# Shaping a nanobody against an RND transporter

The target is an RND transporter from Hydrogenophaga, possibly a single domain of it. Its binding site lies mostly on strands and mixes methionine, valine and tyrosine with several positively charged side chains.

Target sequence: MHQPSSRTLQRLAARLATTVLIGSATIAHSQTAPPAPASPAASPAASLPLVAAEVRKVDLRAGKITLKHGEIPNLEMPPMTMVFVVEDAALLDQLKPGDRVKFTADKRLGSYKVLTLQRDE

Starting nanobody (VHH): EVQLVESGGGLVQTGGSLRLSCTASGSTFSGFQTGWYRQVPGTQYELVAGILSDGSTNYEDSVKGRFTISRDNAKNTLYLQMNSLKPEDTGMYYCAGDLLGTDKFSWGQGTQVTVSS

In silico complex, binder last:
Amino acid sequence: MHQPSSRTLQRLAARLATTVLIGSATIAHSQTAPPAPASPAASPAASLPLVAAEVRKVDLRAGKITLKHGEIPNLEMPPMTMVFVVEDAALLDQLKPGDRVKFTADKRLGSYKVLTLQRDE
Amino acid sequence: EVQLVESGGGLVQTGGSLRLSCTASGSTFSGFQTGWYRQVPGTQYELVAGILSDGSTNYEDSVKGRFTISRDNAKNTLYLQMNSLKPEDTGMYYCAGDLLGTDKFSWGQGTQVTVSS
């Protein structure tokens, strides 16, 4: 037995629009506007966001680092643990698991690369 | 359009085995970093097993020796063989990675693995 898609479930979403309109009027607050959420101005494409991370593993021989990192907005990545390529081995020389770092990353030539990395002090 | 479709999850007893599969359409796994991710309860996705862009593999310490990642390029399919399963392996498992023809990290919908004691 095949059921066509039911449109009834989609109609439940229409209730939300009505609630929003009514709620604005009920508070009777004369504030002209709350400030917008602090949306940062769009960062220039040449300035990548610094992301906090914890070092989980360093592979100096392969030029790779495993980072438990916060959100990476330019890659649309949520907080996660991931392996990155690091072409400049000097960035890895004194890192060990457990270190906290700030880094920038981007997708280059089919892989995710650390572009800058600094230890948190 | 790139799509990743996982299968092979389910309910299994402690000590059992499962094999997860992920088939890509609209792109290829070969030559790119792809892997299996597990959502850590409450906070973030963690890499369980990956095949890196140079073909090497990487595993989370808690699964080494029990899990094996592999790739069949002819079938455009990524696998995770999961042996000696433990209740702490329970979670939602996602096939994910960078793939040819995409600018973003691609994610599947996830497949549930539940390990009963």
């Amino acid at each position: 037995m095949h059921q066509p898609s039911s449109r009834t479930l989609q109609r439940l979403a229409a209730r939300l629009a009505t609630t929003v309109l009514i709620g604005s009027a009920t508070i009777a607050h004369s504030q002209t506007a709350p400030p917008a959420p602090a949306s940062p101005a769009a960062s220039p494409a040449a300035s990548l966001p610094l992301v906090a991370a914890e070092v989980r593993k360093v592979d100096l021989r392969a030029g790779k680092i495993t980072l438990k990192h916060g959100e990476i907005p330019n890659l649309e990545m949520p907080p996660m643990t991931m392996v990155f390529v690091v072409e400049d081995a000097a960035l890895l020389d004194q890192l060990k698991p457990g270190d906290r770092v700030k880094f920038t990353a981007d997708k280059r030539l089919g892989s995710y690369k650390v572009l800058t990395l600094q230890r948190d002090e | 359009e790139v799509q990743l479709v996982e299968s092979g999850g389910g309910l299994v007893q402690t000590g059992g085995s499962l094999r997860l599969s992920c088939t890509a359409s609209g792109s290829t796994f070969s030559g790119f970093q792809t892997g299996w991710y597990r959502q850590v309860p409450g906070t973030q996705y963690e890499l369980v097993a990956g095949i890196l862009s140079d073909g090497s593999t990487n595993y989370e310490d808690s699964v080494k020796g029990r899990f094996t990642i592999s790739r069949d390029n002819a079938k455009n399919t990524l696998y995770l063989q999961m042996n000696s399963l433990k209740p702490e392996d329970t979670g939602m498992y996602y096939c994910a990675g960078d793939l040819l023809g995409t600018d973003k990290f691609s994610w599947g919908q996830g497949t549930q693995v539940t390990v009963s004691s």

Numbering runs sequentially along each chain and follows no antibody scheme. At the start, the binder's CDR2 loop meets target Lys57, Lys64 and Val83, its CDR3 reaches target Lys107 and Tyr112, and its framework covers target Met80.

All structures and outcomes here come from computer prediction, with no laboratory measurement behind them. Each round alters the baseline, meaning the best design so far, and only improvements carry forward.

## Round 1: S56Y and L100A

Problem: What happens when binder Ser56 in CDR2 becomes tyrosine and Leu100 in CDR3 becomes alanine?

Solution: The modelled interaction gets stronger, and both replacements enter the baseline. Serine only grazes target Lys64, whereas tyrosine lies against target Asp59, Ala62 and Lys64 and hydrogen-bonds to Asp59. Binder position 100 has no lasting contact before or after. Tyrosine's reach is the likelier cause, although neither replacement is tested alone.

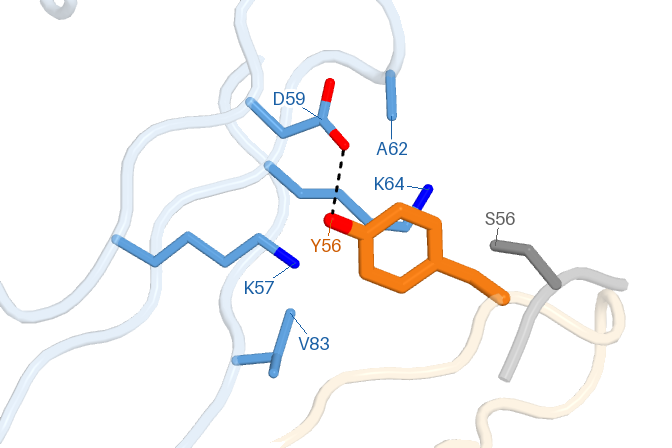
S56Y near target Asp59, Ala62 and Lys64, with the old side chain gray, the new one orange and target residues blue. Here and below, any dashes link polar atoms that lie close in one sampled model; the discussion ignores those that don't recur across predictions.

## Round 2: N58F

Problem: How does phenylalanine fare in place of binder Asn58 in CDR2?

Solution: It strengthens the modelled interaction and is kept. Asparagine hydrogen-bonds to target Lys57 and Thr66 and touches Val83. Phenylalanine gives up those bonds and rests against all three residues. Lysine's hydrocarbon stem and threonine's methyl group probably make this patch more welcoming to a ring than their polar groups suggest.

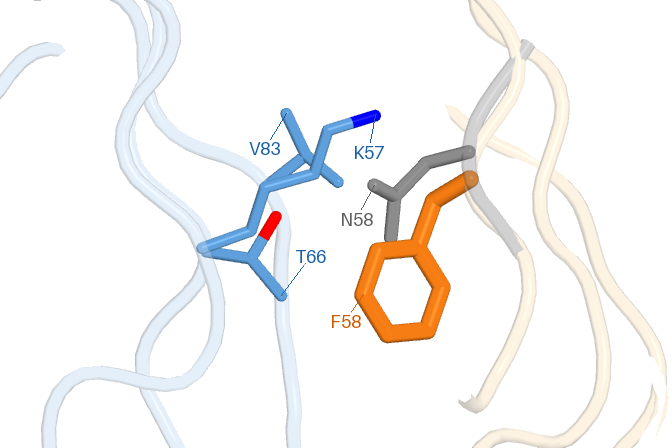
N58F with target Lys57, Thr66 and Val83.

## Round 3: D98V

Problem: What follows from changing binder Asp98 in CDR3 to valine?

Solution: The modelled interaction gets weaker, so aspartate stays. It forms a salt bridge with target Lys107 and a hydrogen bond with target Tyr112. Valine still touches Tyr112 but can make neither polar link, which plausibly explains the loss.

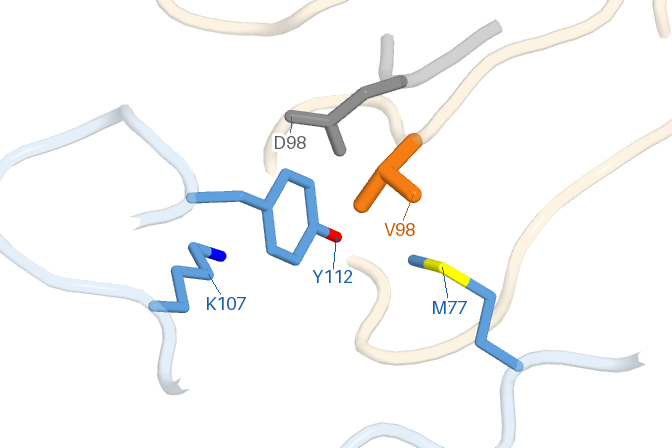
D98V with target Met77, Lys107 and Tyr112.

## Round 4: F32R

Problem: Binder Phe32 in CDR1 becomes arginine. What is the effect?

Solution: The result is a stronger modelled interaction, and Arg32 joins the baseline. Phenylalanine touches target Val85, Ser111 and Tyr112. Arginine lies along target Lys107, Gly110, Ser111 and Tyr112 and hydrogen-bonds to the backbone of Arg108 and Ser111.

Binder Ser53 and Asp103 also gain hydrogen bonds, to target Gly110 and Lys107 respectively. Together these gains appear to outweigh two costs at target Lys107: a nearby positive charge and the loss of its salt bridge with binder Asp98.

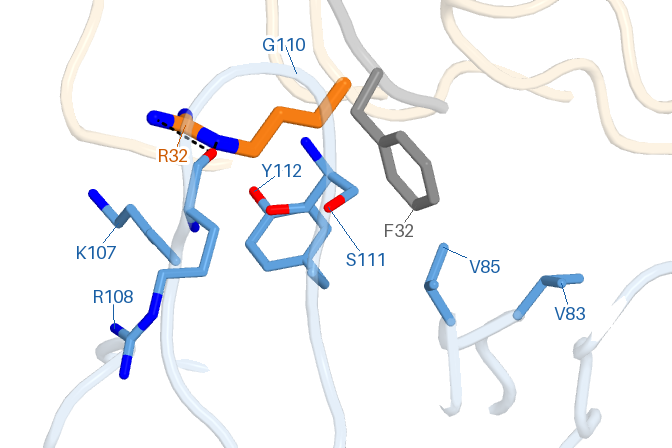
F32R with target Val85, Lys107, Arg108, Gly110, Ser111 and Tyr112.

## Round 5: L52F

Problem: What does exchanging binder Leu52 in CDR2 for phenylalanine do?

Solution: It makes the modelled interaction much weaker. Both side chains touch target Lys64 and Val83, so the ring finds no new partner. Meanwhile, binder Arg32 loses its contacts with target Lys107, Arg108 and Gly110. The extra bulk may disturb how the neighbouring loop sits.

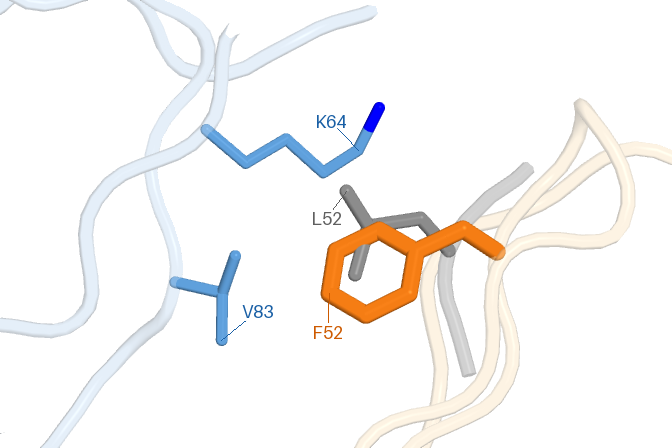
L52F with target Lys64 and Val83.

## Round 6: L99F

Problem: How does the design respond when binder Leu99 in CDR3 becomes phenylalanine?

Solution: The modelled interaction weakens sharply. Neither residue keeps in touch with the target, so direct contacts do not explain this. Binder Arg32 again lets go of target Lys107, Arg108 and Gly110, suggesting an indirect effect on loop shape.

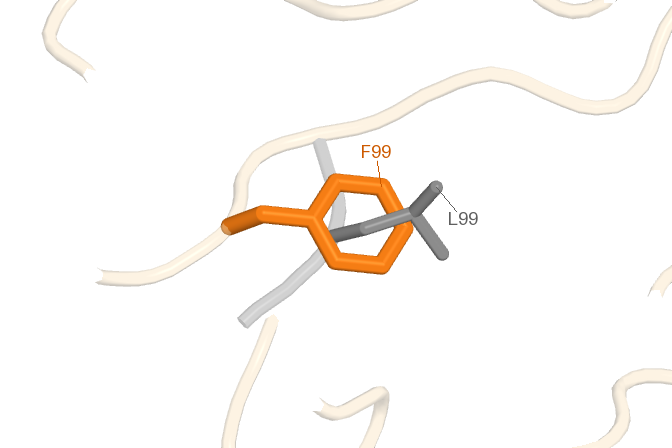
L99F, with no target residue close enough to be drawn.

## Round 7: R32N and L52E

Problem: What comes of pairing asparagine at binder position 32 in CDR1 with glutamate at 52 in CDR2?

Solution: A far weaker modelled interaction results. Asparagine hydrogen-bonds to target Gly110 and Ser111 but lacks arginine's reach to Lys107, Arg108 and Tyr112. Glutamate gains a salt bridge with target Lys64 while losing leucine's contact with Val83. The new polar links apparently cannot repay the lost contacts, though the blame cannot be divided between the replacements.

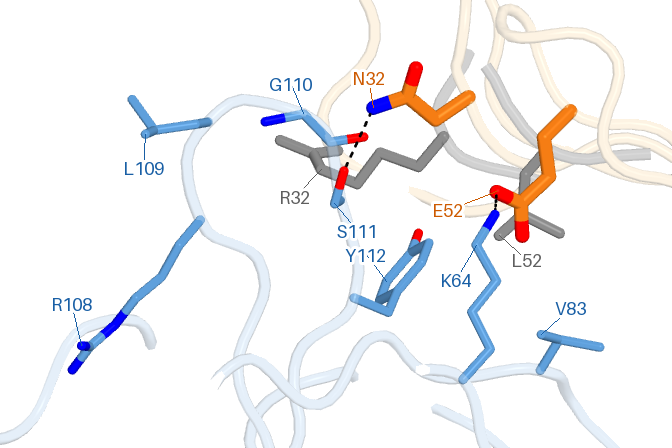
R32N and L52E with target Lys64, Val83 and Arg108 through Tyr112.

## Round 8: Y56G and D98H

Problem: Suppose binder Tyr56 in CDR2 becomes glycine and Asp98 in CDR3 becomes histidine. What changes?

Solution: The modelled interaction gets much weaker. The binder cannot be placed reliably, so its new contacts are unknown. Glycine removes the ring that covers target Asp59, Ala62, Lys64 and Val83, and histidine replaces the carboxylate that bonds to target Tyr112. Either loss could matter.

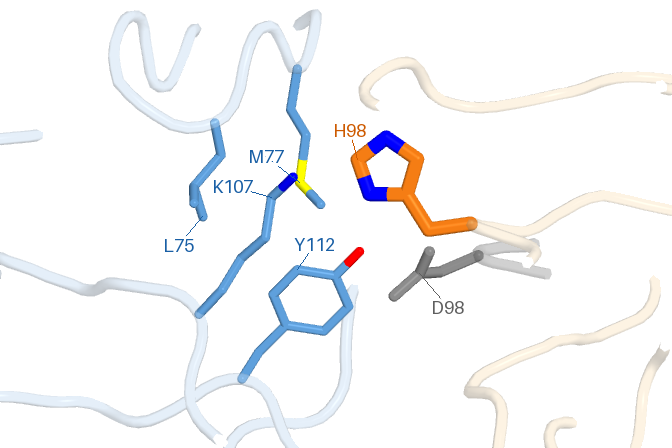
D98H near target Met77, Lys107 and Tyr112, with the variant laid onto the earlier design's pose.

## Round 9: L52R and Y56F

Problem: Within the binder's CDR2, what do arginine for Leu52 and phenylalanine for Tyr56 produce?

Solution: They greatly weaken the modelled interaction, and no trustworthy arrangement of the complex emerges. Judging from the baseline, arginine would bring positive charge beside target Lys64, while phenylalanine lacks the hydroxyl for bonding to target Asp59. Both explanations remain inferences.

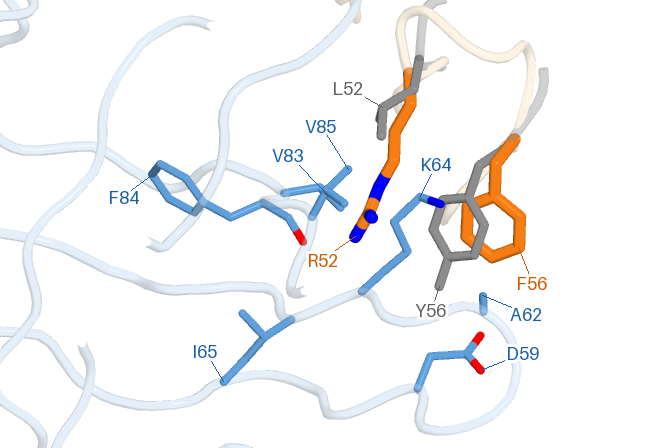
L52R and Y56F near target Asp59, Lys64 and Val83, with the variant laid onto the earlier design's pose.

## Round 10: R32Y and L52F

Problem: How do tyrosine at binder position 32 in CDR1 and phenylalanine at 52 in CDR2 perform together?

Solution: The modelled interaction comes out weaker. Tyrosine touches target Lys64, Val85 and Ser111 but makes none of arginine's backbone hydrogen bonds. Phenylalanine keeps leucine's partners, target Lys64 and Val83. The drop is smaller than with L52F alone, so this round does not show that tyrosine is itself harmful.

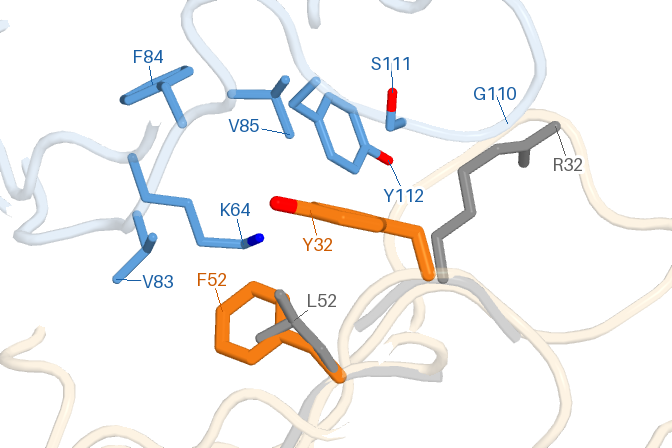
R32Y and L52F near target Lys64, Val83, Val85 and Ser111, with the old binder laid onto the new pose.

## Round 11: D98V

Problem: With Arg32 now in the binder, what does valine do in place of CDR3 Asp98?

Solution: This time the modelled interaction is far weaker. Valine still touches target Tyr112 but loses the hydrogen bond. The binder shifts, and its Arg32 parts from target Lys107, Arg108 and Gly110. Binder Asp98 has no salt bridge to the target in this baseline, so its value probably lies in the hydrogen bond or in positioning the loops.

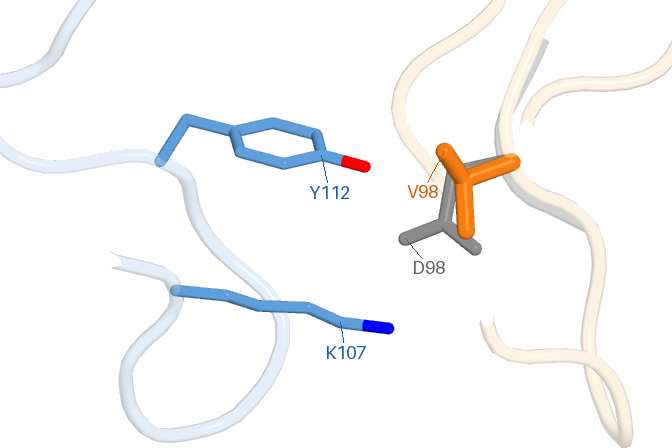
D98V near target Lys107 and Tyr112, with the old binder laid onto the new pose.

## Round 12: L52N

Problem: What if binder Leu52 in CDR2 becomes asparagine, which is similar in size but polar?

Solution: The modelled interaction weakens. Asparagine keeps the contact with target Val83 but loses Lys64, and binder Arg32 sheds the same contacts as in the previous round. Leucine's nonpolar branches seem better matched to a valine and a lysine stem.

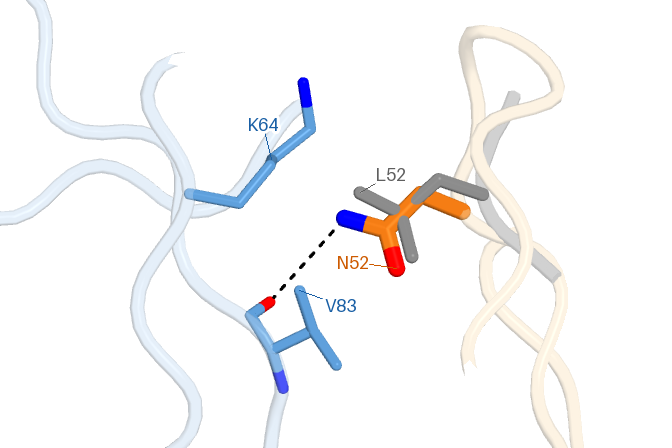
L52N with target Lys64 and Val83.

## Round 13: Y56M and F58W

Problem: In CDR2, binder Tyr56 becomes methionine and Phe58 becomes tryptophan. How does the pair do?

Solution: The modelled interaction becomes much weaker. The binder shifts, and neither new residue holds a stable contact. The old rings' coverage of target Lys57, Asp59, Ala62, Lys64, Thr66 and Val83 is gone, suggesting that hydrophobic character needs a matching shape here.

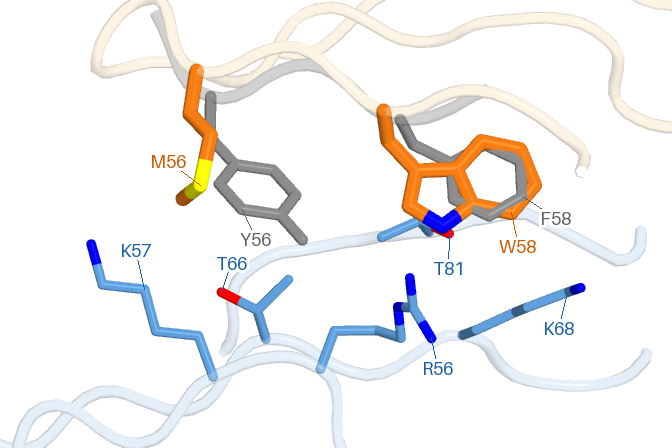
Y56M and F58W with target Arg56, Lys57, Thr66 and Lys68, the old binder laid onto the new pose.

## Round 14: Y56R and F58R

Problem: What results when arginine replaces both binder Tyr56 and Phe58 in CDR2?

Solution: The modelled interaction is far weaker, with too uncertain a placement to read contacts from. Although target Asp59 offers a negative charge, target Lys57 and Lys64 flank it. Repulsion and the loss of both rings are plausible causes.

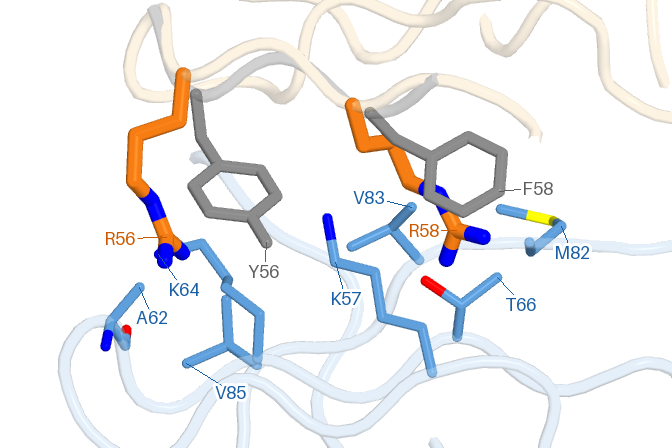
Y56R and F58R near target Lys57, Lys64, Thr66 and Val83, with the variant laid onto the earlier design's pose.

## Round 15: Y56W and F58V

Problem: What is the effect of enlarging binder Tyr56 to tryptophan while shrinking its CDR2 neighbour Phe58 to valine?

Solution: The pair weakens the modelled interaction greatly. Tryptophan still covers target Asp59, Ala62 and Lys64 but loses the Asp59 hydrogen bond and the Val83 contact. Valine reaches only target Val83, abandoning Lys57 and Thr66. Binder Arg32 also loses part of its hold, and either replacement could be responsible.

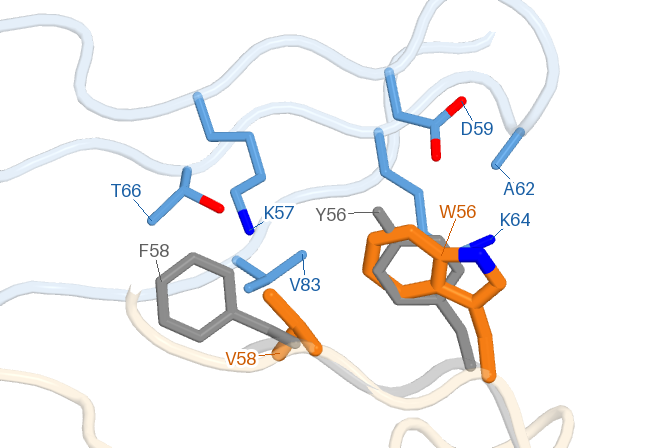
Y56W and F58V with target Lys57, Asp59, Ala62, Lys64, Thr66 and Val83.

## Round 16: Q33F

Problem: How does phenylalanine compare with binder Gln33 in CDR1?

Solution: The modelled interaction is essentially unchanged, and the baseline keeps glutamine. Both residues touch target Met82 and Val83. The ring adds target Tyr112 but forfeits a hydrogen bond to the Val83 backbone, while binder Arg32 loses its bond to target Ser111. Gains and losses seem to cancel.

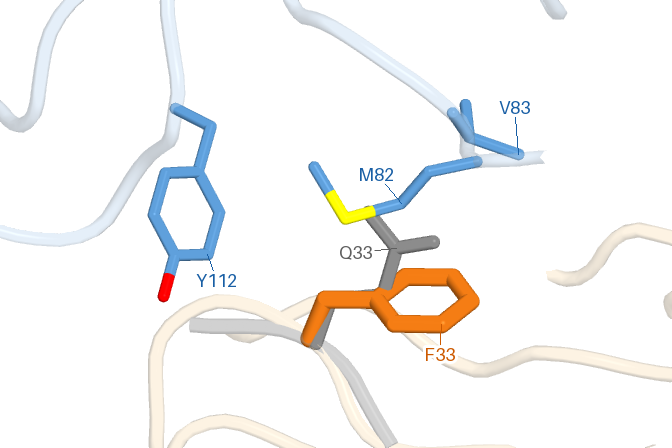
Q33F with target Met82, Val83 and Tyr112.

## What this target wants from a binder

The best design is the one from round 4, carrying F32R, S56Y, N58F and L100A. Its modelled interaction is much stronger than the starting design's, and its interface is predicted with moderate confidence.

Final sequence: EVQLVESGGGLVQTGGSLRLSCTASGSTFSGRQTGWYRQVPGTQYELVAGILSDGYTFYEDSVKGRFTISRDNAKNTLYLQMNSLKPEDTGMYYCAGDLAGTDKFSWGQGTQVTVSS

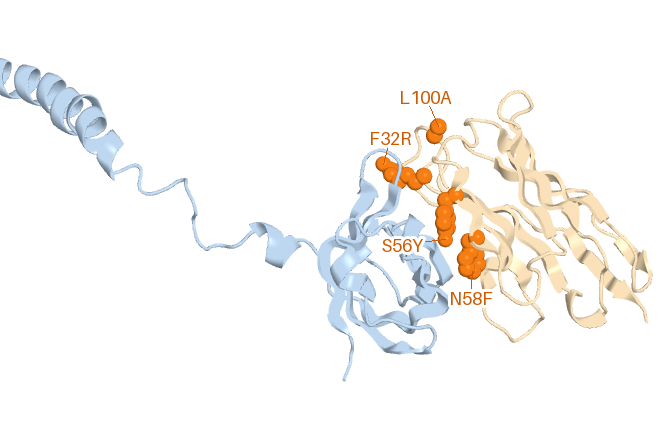
The final complex, target pale blue and binder pale orange, with side chains that differ from the start as orange spheres.

In the binder's CDR2, the predictions favor closely fitted side chains around target Val83 and the neighbouring lysines: leucine at 52, phenylalanine at 58, and tyrosine at 56, which also bonds to target Asp59. Binder Asp54 adds a salt bridge to target Lys64.

Along target Lys107 to Tyr112, they favor a long hydrogen-bond donor, arginine, at binder position 32 and an acceptor, aspartate, at 98. Binder position 33 accepts glutamine or phenylalanine. Binder Tyr37, Phe105 and Trp107 cover the target's methionines, though no round tests them.

The predictions argue against valine at binder position 98, phenylalanine at 99, bulkier or polar residues at 52, and replacing the rings at 56 and 58 together, whether with arginines or with hydrophobic residues of other shapes. They also favor preserving the reach of binder Arg32, which many of the weaker variants lose even when the replacement lies elsewhere.